Editing an antibody Fv against a NUDIX domain protein

The target is a NUDIX domain-containing protein from Lactobacillales: MRARVIIYNPKLDSILLIHRKKNGRDYWVIPGGGAKNQETPTQTAIREIKEELDLDFVPQELSSIFEIAEEDEVQKVFLLKPI

The starting Fv, numbered sequentially along each chain: VH: QVQLQESGPGLVAPSQSLSITCTVSGFSLSDYILNWVRQPPGKGLEWLGMILRSGNTLYNSALKSRLSISKDNSKSQVFLKMNSLHTDDTARYYCARLEYNALAYWGQGTTVTVSS VL: DIVLTQSPASLSASVGETVTITCRASGNVDGFFAWYQQKQGKSPQLLVYYAKDLYDGVPSRFSGSGSGTQYSLKINSLQPDDFGSYYCQHNKKGLTFGGGTKLEIK

This is the structural model for those sequences.
Amino acid sequence: MRARVIIYNPKLDSILLIHRKKNGRDYWVIPGGGAKNQETPTQTAIREIKEELDLDFVPQELSSIFEIAEEDEVQKVFLLKPI
Amino acid sequence: QVQLQESGPGLVAPSQSLSITCTVSGFSLSDYILNWVRQPPGKGLEWLGMILRSGNTLYNSALKSRLSISKDNSKSQVFLKMNSLHTDDTARYYCARLEYNALAYWGQGTTVTVSS
Amino acid sequence: DIVLTQSPASLSASVGETVTITCRASGNVDGFFAWYQQKQGKSPQLLVYYAKDLYDGVPSRFSGSGSGTQYSLKINSLQPDDFGSYYCQHNKKGLTFGGGTKLEIK
Repeated sequence: MRARVIIYNPKLDSILLIHRKKNGRDYWVIPGGGAKNQETPTQTAIREIKEELDLDFVPQELSSIFEIAEEDEVQKVFLLKPI
Repeated sequence: QVQLQESGPGLVAPSQSLSITCTVSGFSLSDYILNWVRQPPGKGLEWLGMILRSGNTLYNSALKSRLSISKDNSKSQVFLKMNSLHTDDTARYYCARLEYNALAYWGQGTTVTVSS
Repeated sequence: DIVLTQSPASLSASVGETVTITCRASGNVDGFFAWYQQKQGKSPQLLVYYAKDLYDGVPSRFSGSGSGTQYSLKINSLQPDDFGSYYCQHNKKGLTFGGGTKLEIK
């Protein structure tokens, strides 16, 4: 299971993406990642965003929007309520 | 250096209101979630509420009707107000900064005694 | 809504012993769980977050475990500095503390 968190900036009308450079390629991903050690999707979201962005938030700030079923994994997509 | 310091009235009469200020330094208040916790003498910790980066608040449901938390980001101050004080509101009052969904940084606390 | 029942309320132990403090939640807290130490006259200090991750500077003789509704703090090889009060905490539906455990020297 993987969790992704959409972080919307209403002033810029934009969402936050992480720029990756790997093997000569540039690409952009929604912040998030895979679950560890039997984490729930909410635990995964909170931990991954803290690791990637140094941003703390509480479970009440997340809204579950949708899921994407992939061959081997489910992607849980959340919206972080505006700050 | 992250620092939090509480300042309150010390002694307050029953039925009056309590106001406590938490002054923070070493970080921007707009980037973090702040909490209020109290501890009656010889007793355990009781969470009162938190103020989110947005300024929205969450409260202990048992105390919600008497509590108000606010902040002024430009002054680096968080405020606690509690109405209709009783003697069992006597406690040490702490502010604390959330990190890792836990309270990683605490002030020294300020003692408030509610007594006639 | 979710209450924490911490046990024991008090515990006596000798330096060098291993102790375990437990905390039971009335509902699933999904590992949003922390442990604190409070020495007399001092502010609480974070020991463990996310149920099992040690906070920076905490000695490795402390360990947290558990999931769902059952959580434990283990202190191996007690040192004189380890005596004081311990609190569990969840942050699932608002932040809630357990009742505390007073750890005293035998």

All structures and effects on binding here are computed, not measured, and may be mistaken.

Problem. VH Y100, in CDR-H3, lies against target K50 and hydrogen-bonds through its backbone to target D56. What does Y100H do?

Solution. The design ranks worse and is set aside. Histidine keeps both contacts, so its smaller, more polar ring may simply cover the lysine's hydrocarbon stem less well.

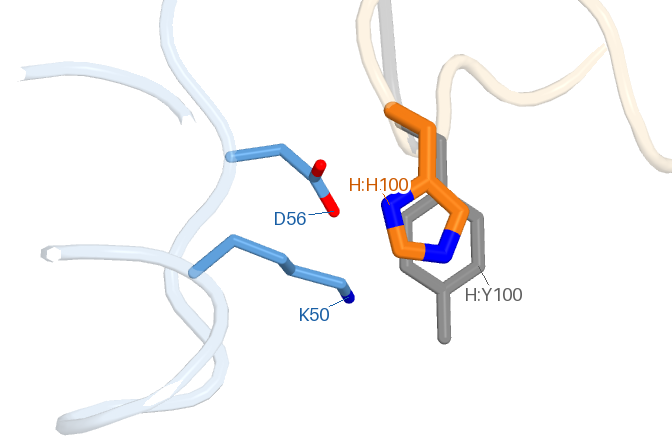
VH Y100H beside target K50 and D56, with the old side chain gray, the new one orange and target residues blue. Dashes in these pictures mark polar contacts in a single prediction; a bond that most other predictions lack is treated as absent in the text.

Problem. VL G94, in CDR-L3, grazes target Q60. Does G94S matter?

Solution. Predicted affinity is about the same, and glycine stays. Serine also only grazes Q60, and a new backbone hydrogen bond from VL K93 to that residue brings no evident gain.

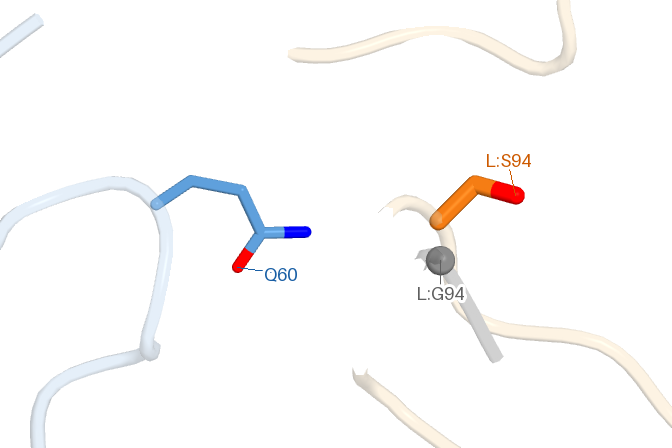
VL G94S with target Q60.

Problem. VL K52, in CDR-L2, just reaches target N37. What follows from reversing its charge with K52E?

Solution. The edit is predicted to be harmless, but offers no advantage and is not kept. Glutamate makes no lasting target contact, suggesting that this position is peripheral.

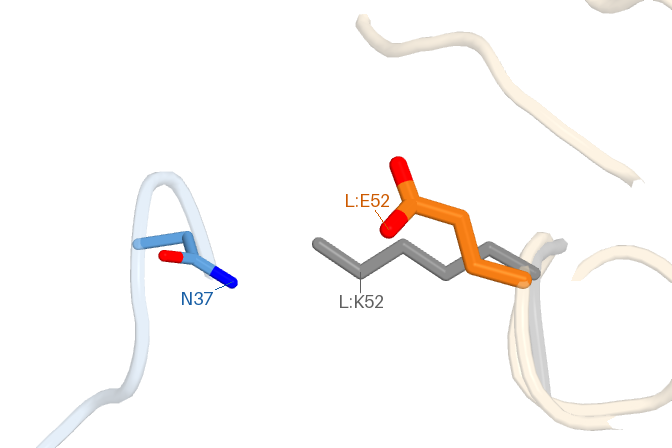
VL K52E with target N37.

Problem. VL K92, in CDR-L3, brushes target P59 and Q60. How does K92A fare?

Solution. It ranks better and becomes the working design. The alanine's backbone hydrogen-bonds to target Q60, while VL D30 and the VL G31 backbone gain hydrogen bonds to target T40 and Q43, respectively. VL F32 loses touch with target T42 and P59. Removing a long, little-used side chain may let the light chain settle differently.

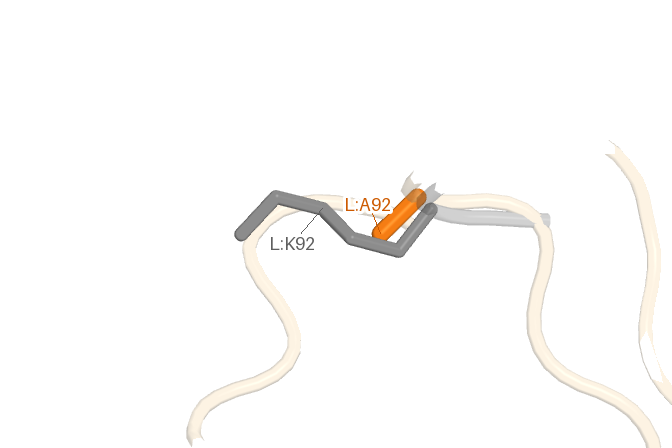
VL K92A, with no target residue near enough to be drawn.

Problem. VL G31, in CDR-L1, now has that backbone hydrogen bond to target Q43. What happens with G31N?

Solution. Predicted affinity is lower, so glycine remains. Asparagine rests against Q43 without the bond, and the bonds from VL D30 to target T40 and VL A92 to target Q60 disappear. VL F32 returns to target T42 and P59. The added side chain seems to undo much of the preceding rearrangement.

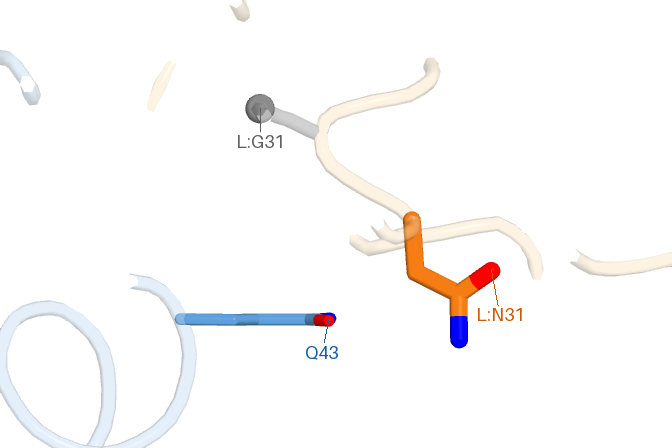
VL G31N with target Q43, the old binder overlaid on the new pose.

Problem. VL Y50, in CDR-L2, lies against target R47. What is the effect of Y50D?

Solution. The edit is predicted to destabilize the complex and is dropped. Aspartate is opposite in charge to arginine, yet holds no stable contact with the target. It is probably too short to replace the broad face of a ring.

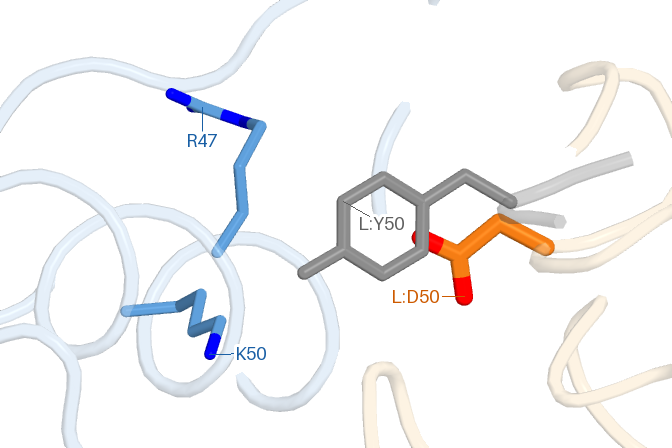
VL Y50D with target R47 and K50.

Problem. Return to VH Y100, with its ring against target K50 and its backbone bonded to target D56. What about Y100G?

Solution. This design ranks far worse and is discarded. The complex cannot be placed with confidence, so no new contacts can be read. Losing the ring probably removes an anchor, and glycine may also loosen the loop.

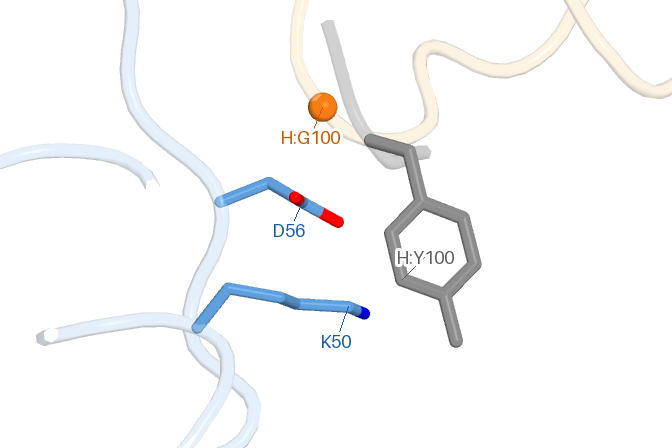
VH Y100G with target K50 and D56.

Problem. VH L58, in CDR-H2, rests against target Q60. What does L58H change?

Solution. The ranking hardly moves, and leucine stays. Histidine still meets Q60. VH N101 trades its hydrogen bond to the target F57 backbone for contact with target I46, while VH E99 and VL F32 pick up target D56 and E39, respectively. These shifts may offset one another.

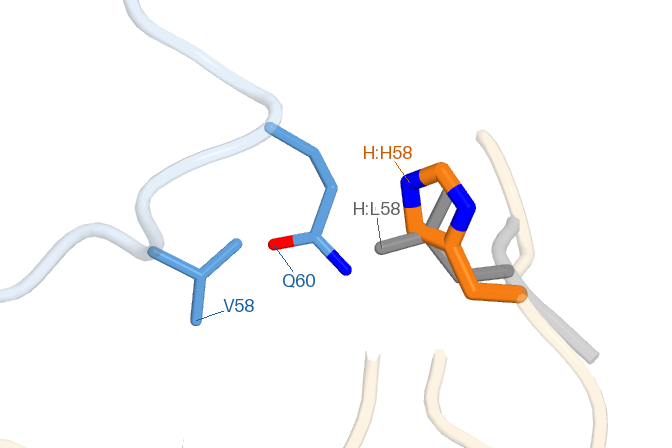
VH L58H with target V58 and Q60.

Problem. VL F32, in CDR-L1, sits against target Q43 and I46. How does F32L compare?

Solution. Predicted affinity is higher, and the edit joins K92A in the working design. Leucine keeps I46 and exchanges Q43 for target P59. A compact aliphatic group may fit this nonpolar patch better, apparently enough to outweigh losing the backbone hydrogen bonds of VL G31 and A92.

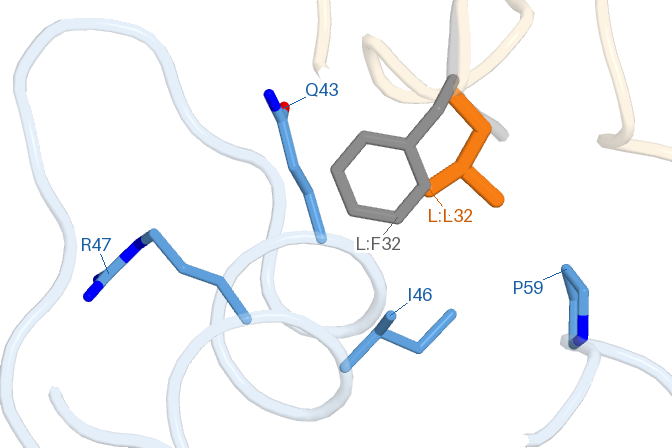
VL F32L with target Q43, I46, R47 and P59.

Problem. VH R53, in CDR-H2, lies along target L55 and hydrogen-bonds to the backbone of target D56. What comes of R53W?

Solution. The edit is predicted to be very harmful and is rejected. Tryptophan keeps L55 and reaches target P82, but loses the hydrogen bond. A rigid, neutral ring likely cannot replace a flexible, positive side chain near the acidic target D56 and E61.

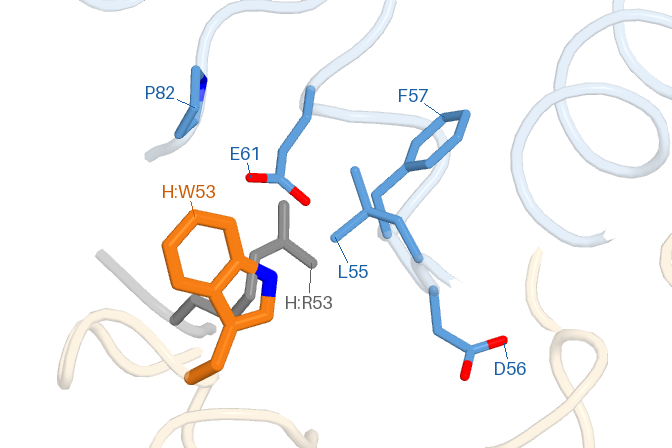
VH R53W with target L55, D56, F57, E61 and P82.

Problem. VH N56, also in CDR-H2, has no lasting contact with the target. Does N56D make a difference?

Solution. It is predicted to stabilize the complex and enters the working design alongside K92A and F32L. The aspartate forms a salt bridge with target K81. Since the side chain hardly changes size, its new charge is the likely cause.

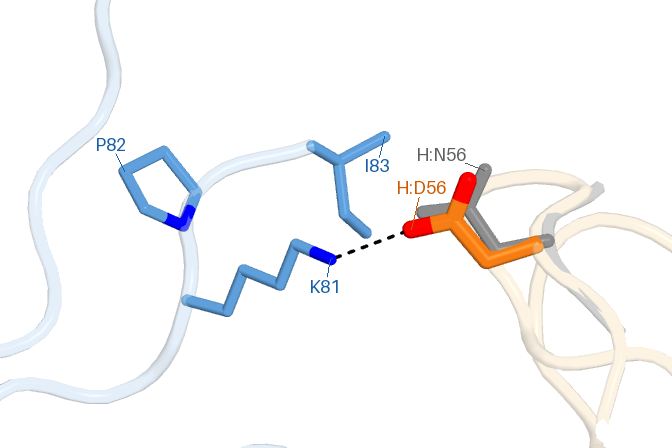
VH N56D with target K81, P82 and I83.

Problem. VH L98, in CDR-H3, makes only glancing contact with target D56 and V58. What does L98N do?

Solution. Predicted affinity is much lower, and leucine is retained. Asparagine still grazes V58, but its neighbours shift: VH M50 leaves target V58, VH R53 leaves target L55, and VH E99 no longer lies along target K50. VH I33 gains V58, and R53 gains polar links to target D56 and E61, without making up the loss. Leucine may support the shape of the binding surface.

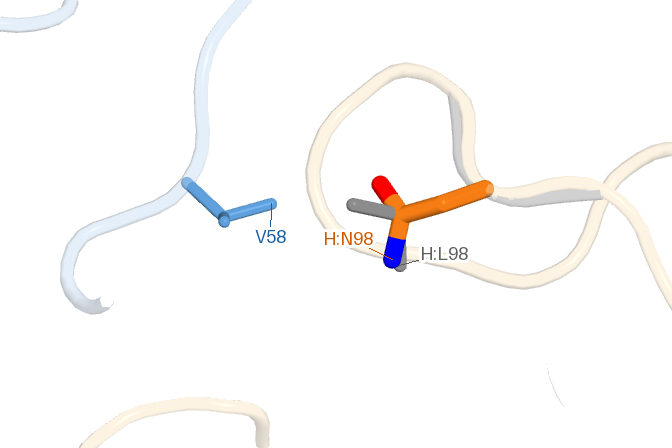
VH L98N with target V58, the old binder overlaid on the new pose.

Problem. Consider VL Y50 again, still against target R47. What is the result of Y50W?

Solution. The two rank about equally, so tyrosine stays. Tryptophan spans target I46, R47 and K50, while VH E99 shifts its packing from K50 to target D56. VH R53 gains a salt bridge to target E61, and VL A92 regains its bond to target Q60. Either ring seems to suffice, and the added contacts yield no clear benefit.

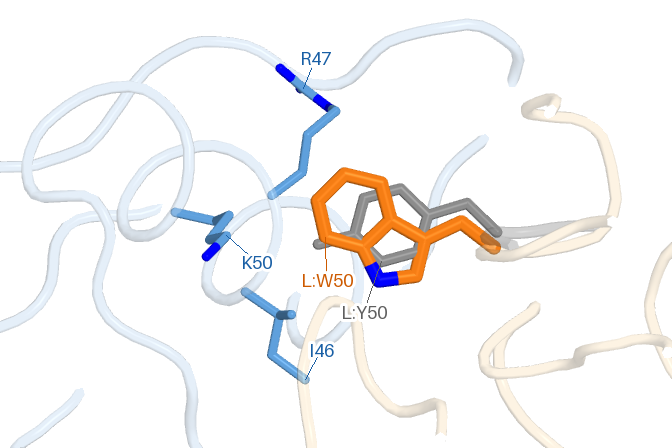
VL Y50W with target I46, R47 and K50.

Problem. VL D30, in CDR-L1, touches target T40 and hydrogen-bonds to it. How does D30W fare?

Solution. It ranks worse and is left behind. Tryptophan still touches T40 but loses the hydrogen bond, suggesting that a small polar partner suits this threonine better than bulk does.

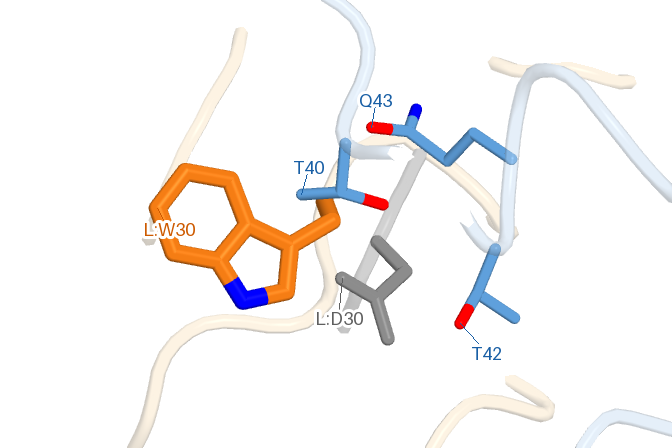
VL D30W with target T40, T42 and Q43.

Problem. VH L58 still rests against target Q60. What happens with its isomer, in L58I?

Solution. Predicted affinity is essentially unchanged, and the edit is not adopted. Isoleucine keeps the contact, as histidine did, so this site appears tolerant of shape and polarity.

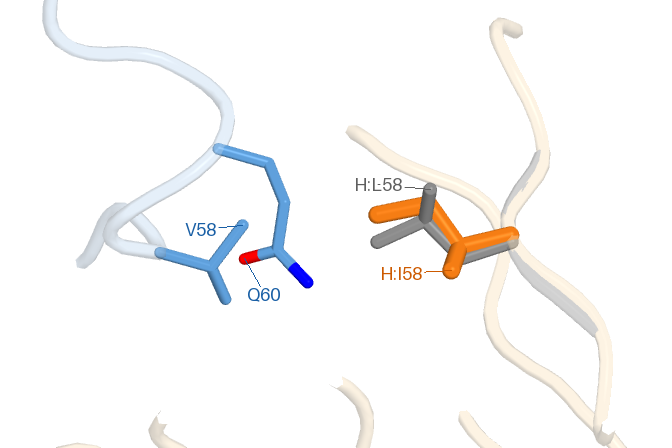
VH L58I with target V58 and Q60.

Problem. In the working design, VH R53 now lies against target L55 and I83. What does R53V do?

Solution. The edit is predicted to be harmful, and arginine stays. Valine keeps I83 but loses L55. Together with the tryptophan result, this suggests that the site favors arginine's combination of reach, flexibility and charge.

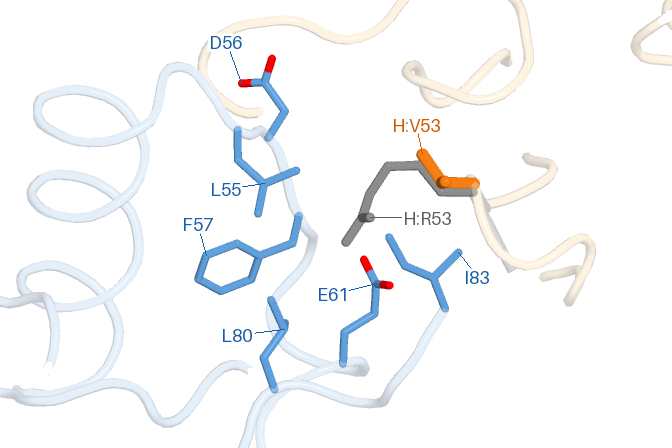
VH R53V with target L55, D56, F57, E61, L80 and I83.

Problem. VH Y100 still meets target K50 and bonds through its backbone to target D56. What is the effect of Y100F?

Solution. The design ranks about the same, and tyrosine is kept. Phenylalanine preserves both contacts. Given the histidine and glycine results, the six-membered ring appears to matter and the hydroxyl does not.

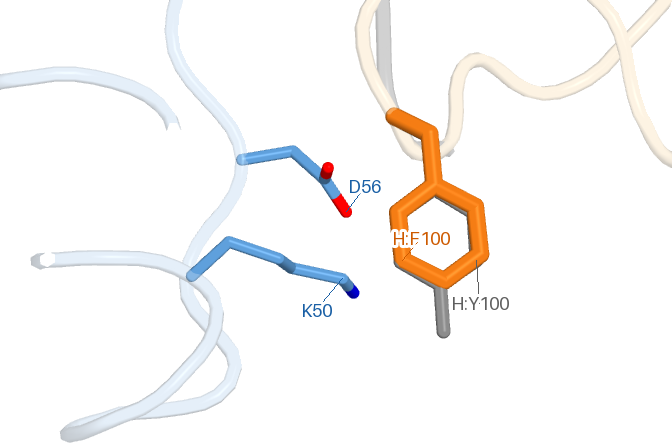
VH Y100F with target K50 and D56.

The best design carries VL K92A, VL F32L and VH N56D. It ranks far better than the start, and its interface is predicted with confidence: VH: QVQLQESGPGLVAPSQSLSITCTVSGFSLSDYILNWVRQPPGKGLEWLGMILRSGDTLYNSALKSRLSISKDNSKSQVFLKMNSLHTDDTARYYCARLEYNALAYWGQGTTVTVSS VL: DIVLTQSPASLSASVGETVTITCRASGNVDGLFAWYQQKQGKSPQLLVYYAKDLYDGVPSRFSGSGSGTQYSLKINSLQPDDFGSYYCQHNAKGLTFGGGTKLEIK

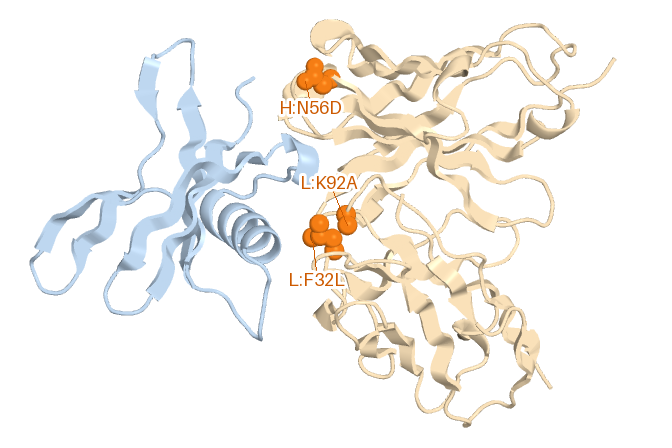
The final complex, with the target pale blue, the binder pale orange and side chains that differ from the start as orange spheres.

What, then, does this target want? Along its helix, the predictions favor tyrosine or phenylalanine at VH 100 against target K50, tyrosine or tryptophan at VL 50 against target R47, and leucine at VL 32 against target I46 and P59. VH E99 also forms a salt bridge with K50, though it was never varied.

Along the target's loops, they favor arginine at VH 53 by target L55 and I83, aspartate at VH 56 opposite target K81, and aspartate at VL 30 for target T40. Leucine at VH 98, glycine at VL 31 and alanine at VL 92 seem to help the surrounding residues fit, while VH 58, VL 52 and VL 94 tolerate the edits tried.

The predictions argue against replacing the aromatic anchors with smaller or more polar residues, putting hydrophobic residues at VH 53, making VH 98 polar, or adding bulk at VL 30 and 31.